Engineer: The target is azurin, a small copper protein, from Alcanivoracaceae: MNIASYASVGLLIWGCSSLAQAADNCHVALRGDDNMRFDQTQLTVSSQCEAVTIELVHSGKLGANVMGHNVVVTLTGDFKDVAKAGMKAGPGNGYVPVNDGRVVGASDMIGGGQSTSLTIPGSRLQAGEDYTFFCSFPGHWTMMKGTLVVN

The starting design is a 94-residue minibinder: MRRLTEEHRRAFERFAEAEGDEVVLFSDDAAFGVVSVVFASRADPDAPIKALFVTPDGEVIAYASSDESKTPDAVLAEGERAYRRLVRRYLPGA

Structure prediction before any mutation:
């Protein structure tokens, strides 16, 4: 008589993501839409994180060539100059200036229904400094911007 | 919206010229017929840039300005008025 019941151990390993979400301001989410808007004007992260991740979801339908969104982080004093340089960098560079030290981090440019992420080493963020996050698609940075608060 | 790429481009260029601007981006989404246009001053590179976004049915969804003195609602209303002037003057019968 050879009945071995294999109990399926459902591996619930994705539970680790819940812990990271709750505890430490290392992972934040941002949404952009077809109305040229972010859903938030402030994100709060910690410089003590080994890495900070900003997830971007484009909840719209329009393509990246007309309603593209990314997330670019700079010091606030550099924000407008980087946004203008990004327009000159063109669509082939995702409207982000190439090899520009003022860019603390930048995500890919995405269209509707897509998601991307930006990862910044916590050591690149100074607590208490003024940072701006924005979409660098031409014209979007006039409305799609906010404060990245670093604790 | 029908394939309004070349006629609309020319209309936006004429409108920009009359306002002292240039069209520095014109992009359309073939799948949805949506147009994105960016204007910049010809004379002053530090002047506010302006962006217009128009849906297939001719609705202005967004009009943005780097002029921080204006509220979002005021900017959108300005954009709707500007687009109506453009259509009336440069796209008769649209």
């Amino acid at each position: 008589m050879n009945i071995a019941s294999y109990a399926s151990v459902g591996l619930l390993i994705w539970g680790c993501s819940s812990l990271a979400q709750a505890a430490d301001n290392c992972h934040v989410a941002l949404r952009g839409d077809d109305n040229m808007r972010f859903d938030q004007t402030q994100l709060t992260v910690s410089s003590q994180c080994e890495a900070v991740t900003i997830e971007l979801v484009h909840s719209g339908k329009l393509g990246a060539n007309v309603m593209g969104h990314n997330v670019v982080v700079t010091l606030t004093g550099d924000f407008k100059d980087v946004a203008k340089a990004g327009m000159k960098a063109g669509p082939g560079n995702g409207y982000v200036p190439v090899n520009d030290g003022r860019v603390v981090g930048a995500s890919d440019m995405i269209g509707g229904g897509q998601s991307t992420s930006l990862t910044i080493p916590g050591s690149r963020l100074q607590a208490g400094e003024d940072y701006t996050f924005f979409c660098s698609f031409p014209g979007h940075w006039t409305m799609m911007k906010g404060t990245l608060v670093v604790n | 919206m029908r394939r309004l790429t070349e006629e609309h481009r020319r209309a936006f260029e004429r409108f920009a010229e009359a306002e002292g601007d240039e069209v520095v981006l014109f992009s359309d989404d073939a799948a949805f017929g949506v147009v994105s246009v960016v204007f910049a001053s010809r004379a002053d590179p530090d002047a506010p840039i302006k962006a217009l976004f128009v849906t297939p049915d001719g609705e202005v969804i967004a009009y943005a300005s780097s002029d921080e003195s204006k509220t979002p609602d005021a900017v959108l209303a300005e954009g709707e008025r500007a687009y109506r002037r453009l259509v009336r003057r440069y796209l008769p019968g649209a």

How does it sit?

Analyst: Its strands and loops lie mostly against target loops, around M36, L62 to M67, and F137 to W141. Every structure and binding outcome here is computed, not measured.

Engineer: The binder's loop residue E68 forms a salt bridge with target K80. What does E68S do?

Analyst: Predicted binding is weaker, and the binder has no reliable placement. Losing the charge pair is the likely cause.

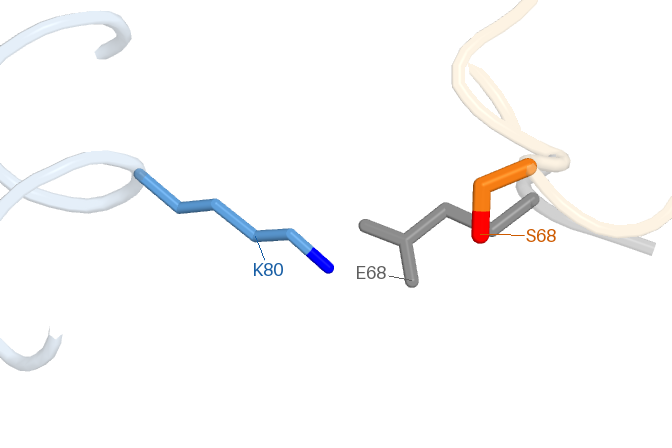
E68S overlaid on the earlier pose near target K80, with the old side chain gray, the new one orange and target residues blue. Here and below, any dashes link polar atoms that lie close in one sampled model; a bond that most other predictions lack is treated as absent in the text.

Engineer: And F32E, in a binder loop resting on target K61 and L62?

Analyst: Predicted binding is about the same, so F32 stays. Glutamate still reaches L62, perhaps because its methylene groups partly substitute for the ring.

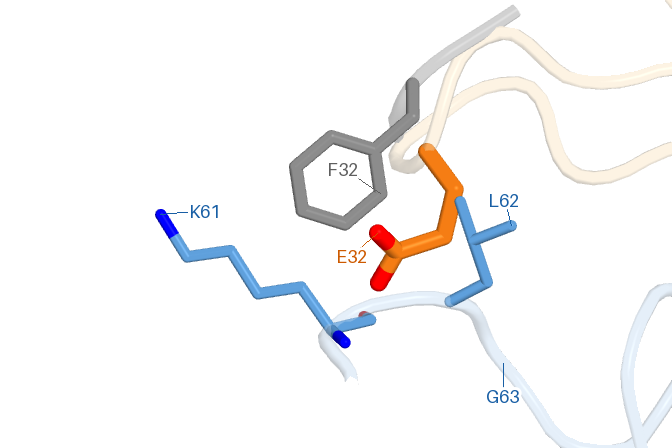
F32E with target K61, L62 and G63.

Engineer: D29, on the binder's first strand, hydrogen-bonds to the target's G63 backbone and touches V66. What about D29G?

Analyst: That design is a poorer predicted binder, with an uncertain pose. Glycine has no side chain for either contact and may also loosen the strand.

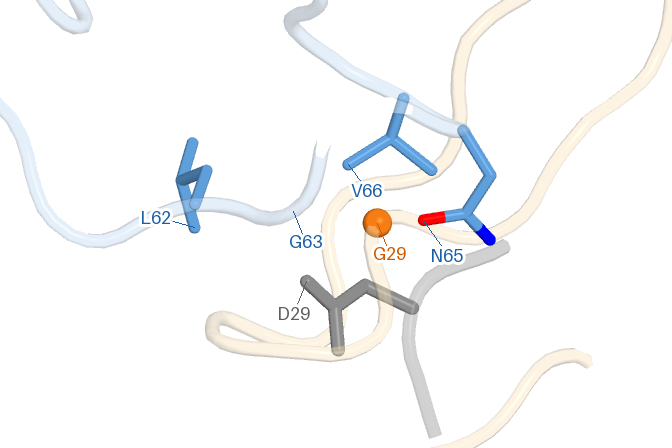
D29G overlaid on the earlier pose, near target G63 and V66.

Engineer: I61, on the binder's fourth strand, only grazes target D34 and N35. How does I61S fare?

Analyst: It is expected to be a weaker binder, and no dependable pose emerges. Such faint contacts don't explain the loss.

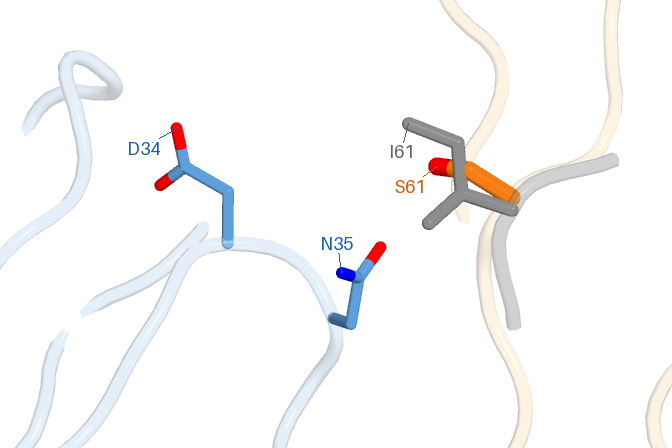
I61S with target D34 and N35.

Engineer: Back at binder D29, against target G63 and V66, what does D29L give?

Analyst: Weaker predicted binding, with the docking unresolved. Neither leucine nor glycine can make aspartate's side-chain hydrogen bond, which suggests that bond matters.

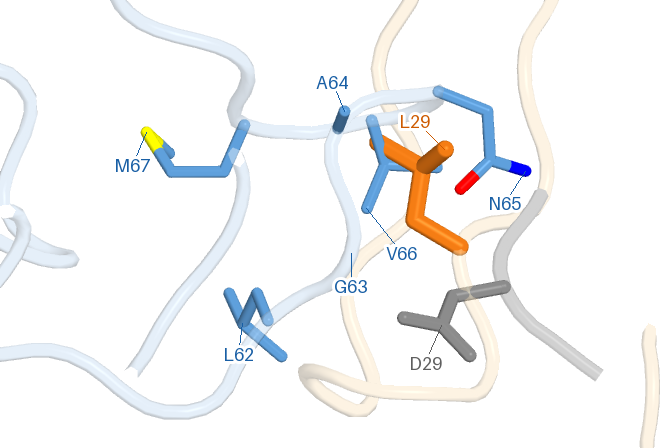
D29L overlaid on the earlier pose, beside target L62 to M67.

Engineer: The binder's loop residue I49 lies against target M87 and W141. What happens with I49Q?

Analyst: It is a poorer predicted binder and cannot be placed with confidence. A polar amide probably suits that hydrophobic patch less well.

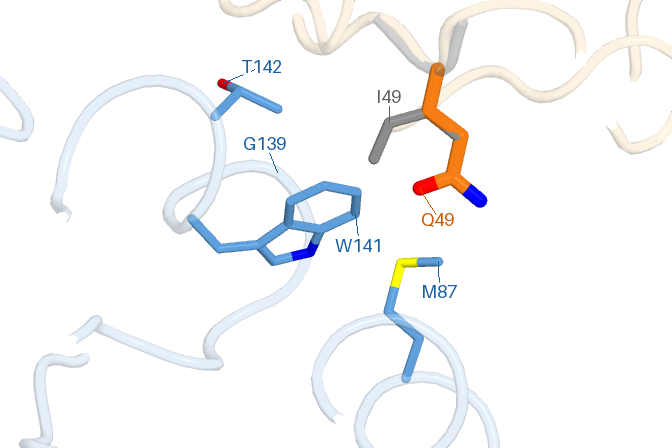
I49Q overlaid on the earlier pose, near target M87 and W141.

Engineer: How about A64H, where the binder's fourth strand meets target M36?

Analyst: Predicted binding is weaker, with no trustworthy pose. The ring may be too bulky there. The starting design remains the current lead.

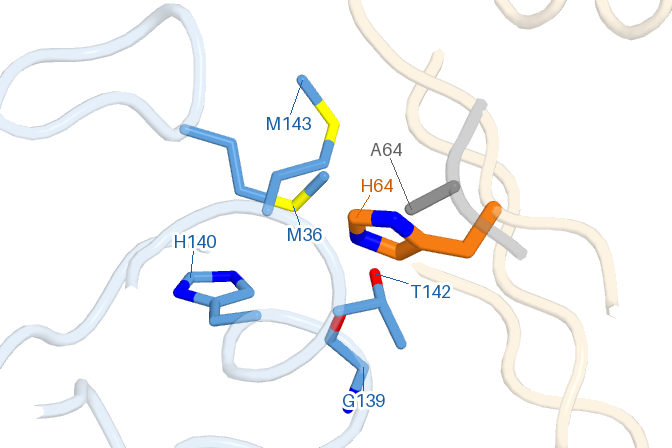
A64H overlaid on the earlier pose, near target M36, T142 and M143.

Engineer: F53, on the binder's third strand, presses on target V66 and M67. What does F53V do?

Analyst: It makes a far better predicted binder, which becomes the current lead. Valine keeps the M67 contact. Binder A51 now meets target G139, while target N35 gains packing from binder A62 and a hydrogen bond with binder I61's backbone. The smaller side chain probably lets the sheet settle closer.

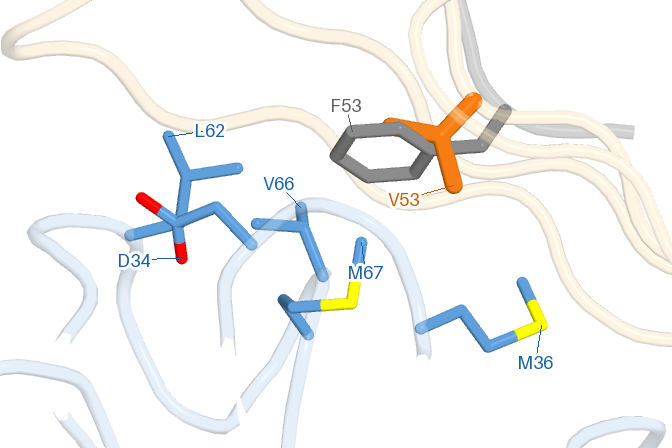
F53V with target M36, V66 and M67.

Engineer: With V53 carried forward, what about F32D, replacing the binder's ring against target K61 and L62?

Analyst: Predicted binding is far weaker. Aspartate hardly reaches L62, and binder I61 loses its bond to target N35, despite added packing elsewhere. Aspartate may be too short to pack as glutamate does, though the two mutations sit in different backgrounds.

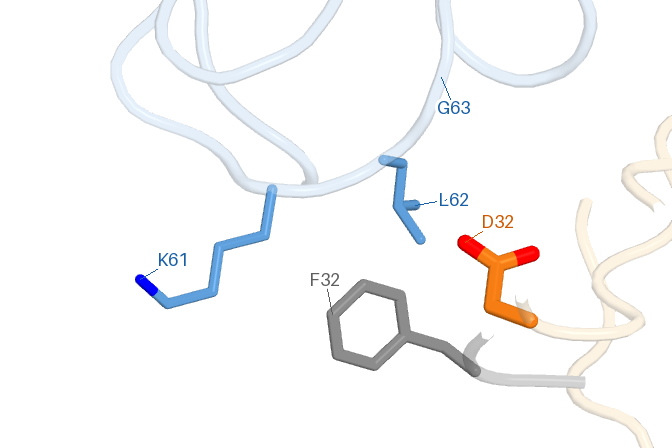
F32D with target K61, L62 and G63.

Engineer: V34, on the binder's second strand, also contacts target L62. And V34A?

Analyst: This is expected to be a weaker binder. Alanine only brushes target L62 and V66, and a new contact between binder P72 and target M143 apparently cannot offset the lost hydrophobic packing.

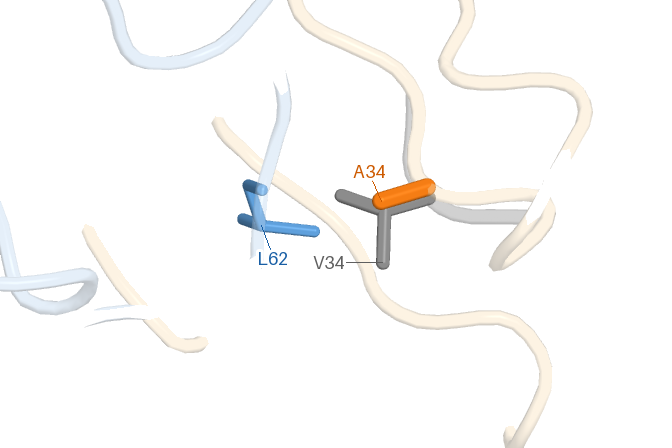
V34A with target L62.

Engineer: D28, on the binder's first strand, hydrogen-bonds through its backbone to target N65. What comes of D28R?

Analyst: Predicted binding is stronger, so R28 joins V53 in the current lead. The backbone bond is unchanged, and the contacts don't explain the gain.

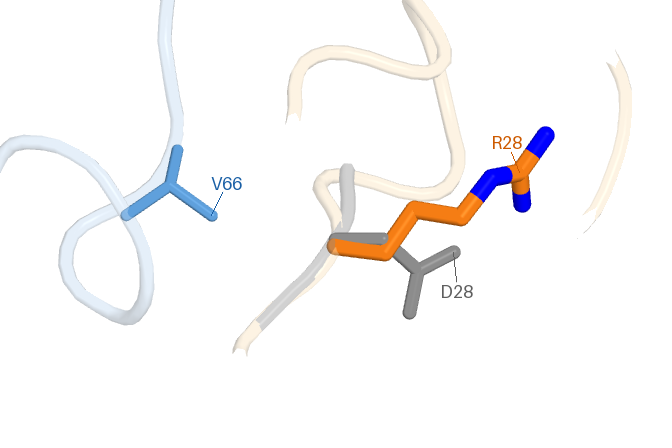
D28R with target V66.

Engineer: Binder I61 now has that backbone bond to target N35. How does I61V compare?

Analyst: It is a far poorer predicted binder. Valine just skims target D34 and N35 without the bond, although binder A51 and A64 gain contacts. Given the serine result too, isoleucine's bulk may help position the strand.

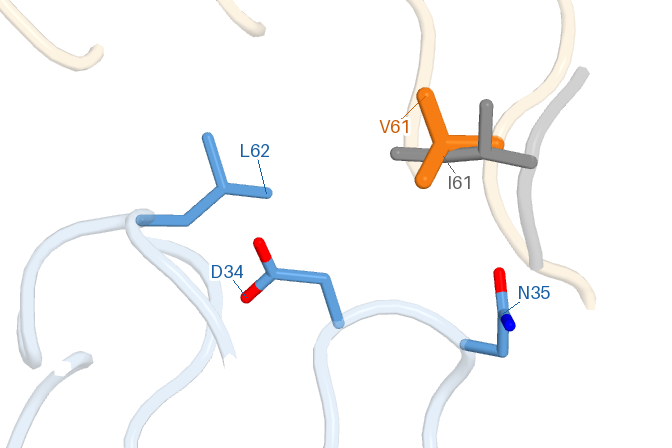
I61V with target D34, N35 and L62.

Engineer: What of S66T, in a binder loop that lightly touches target T142?

Analyst: Predicted binding is weaker, and threonine makes no consistent target contact. Its branching might disturb the loop, but the contacts say little.

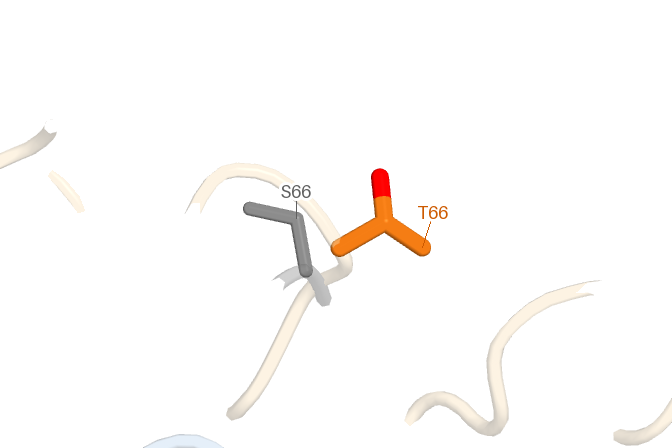
S66T, with no target residue close enough to draw.

Engineer: S27, on the binder's first strand, rests on target N65 and hydrogen-bonds to its backbone. What does S27N change?

Analyst: Predicted binding is essentially unchanged, and the current lead keeps serine. Asparagine preserves the hydrogen bond, which may be what counts here, and binder L25 adds contact with target P138.

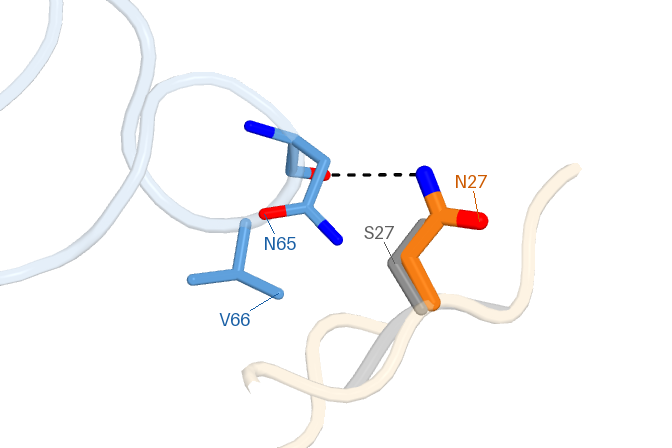
S27N with target N65 and V66.

Engineer: Returning to binder A64, against target M36, what about A64V?

Analyst: That design is a poorer predicted binder. Valine touches target M36 and T142, but binder A51 and A62 lose their contacts with target G139 and N35. As with histidine, extra bulk may prop the sheet away.

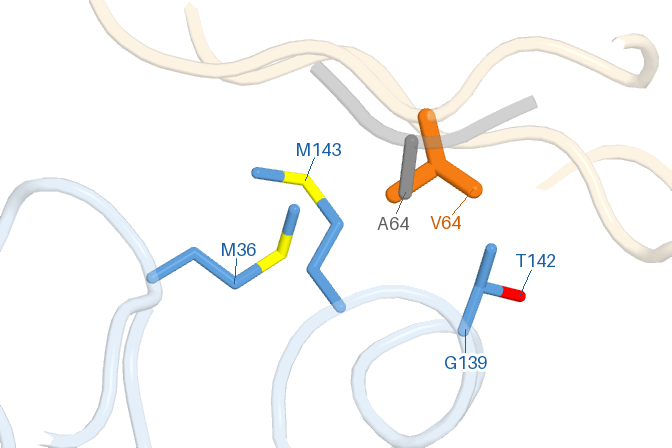
A64V with target M36, G139, T142 and M143.

Engineer: Binder V53 sits against target M67. And V53S?

Analyst: It is expected to be a far weaker binder. Serine scarcely contacts target V66 and M67. Taken with phenylalanine, this suggests the position needs a side chain both compact and hydrophobic.

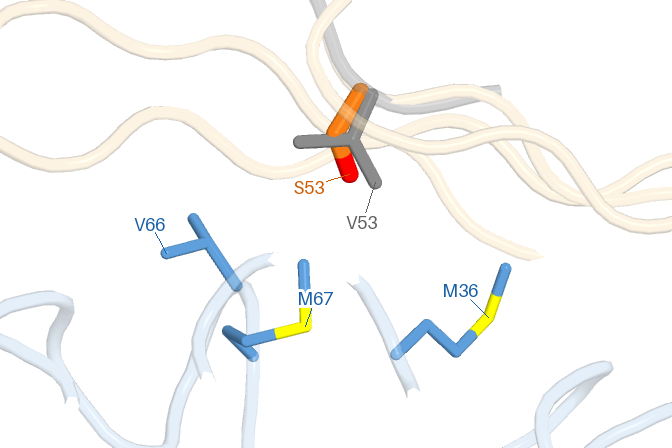
V53S with target M36, V66 and M67.

Engineer: S36, on the binder's second strand, touches target V66 and hydrogen-bonds to its backbone. What follows from S36V?

Analyst: Predicted binding is far weaker. The binder adopts a different pose, where valine has no lasting target contact. Serine's hydroxyl probably anchors the sheet in a way valine cannot.

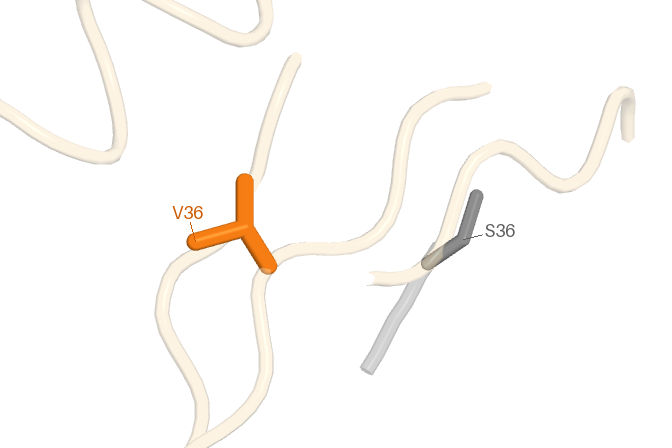
S36V, with the old binder overlaid on the new pose and no target residue close enough to draw.

Engineer: The binder's loop residue I49 now contacts target M87, G139 and W141. What does I49P do?

Analyst: It gives a better predicted binder and becomes the current lead. Proline keeps G139 and W141 but gives up M87. Binder P48 gains target W141 and T142, and binder L25 gains target P138. Consecutive prolines may stiffen the loop in a shape that fits this patch.

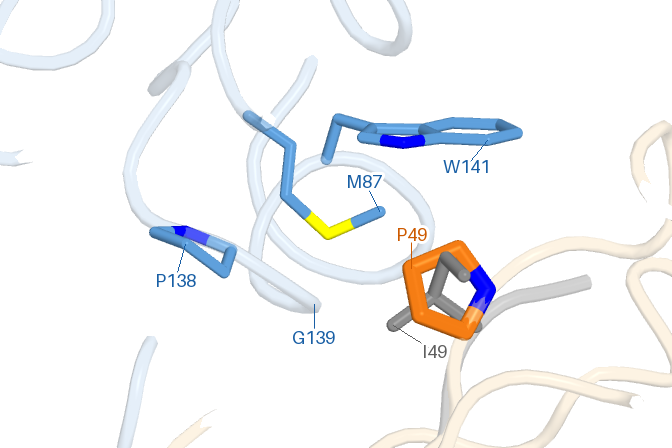
I49P with target M87, P138, G139 and W141.

Engineer: Which design is best overall?

Analyst: The one carrying D28R, I49P and F53V, a far better predicted binder than the start, with a confidently modelled interface: MRRLTEEHRRAFERFAEAEGDEVVLFSRDAAFGVVSVVFASRADPDAPPKALVVTPDGEVIAYASSDESKTPDAVLAEGERAYRRLVRRYLPGA

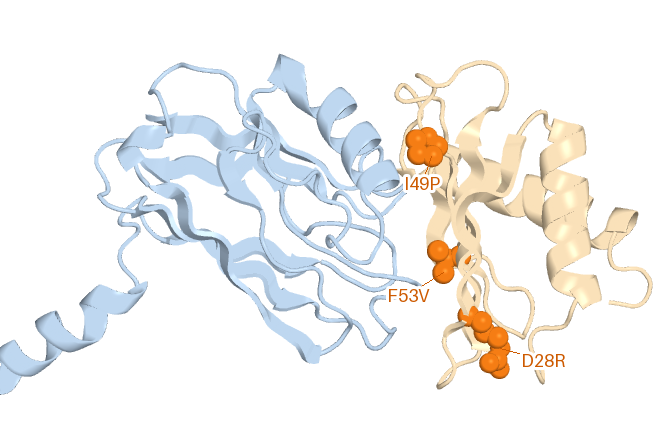
The final complex, with the target pale blue, the binder pale orange and the side chains of mutations D28R, I49P and F53V as orange spheres.

Engineer: So what does this target want from a binder?

Analyst: The predictions favor a close-fitting sheet with compact nonpolar side chains: binder V53 on target M67, V34 on target L62, and a small alanine at binder position 64. Hydrogen bonds appear to anchor it, from the binder's polar S27, D29 and S36 to the target backbone at N65, G63 and V66 respectively, and from binder I61's backbone to target N35.

Around that core, they favor binder P49 against target W141, an acidic E68 facing target K80, and enough reach at binder position 32 to meet target L62. Binder R28 is preferred for unclear reasons. On the binder, they argue against bulk at 53 or 64, polar replacements at 49 or 53, trimming V34 or I61, aspartate at 32, threonine at 66, and removing the hydrogen-bonding side chains at 29 or 36.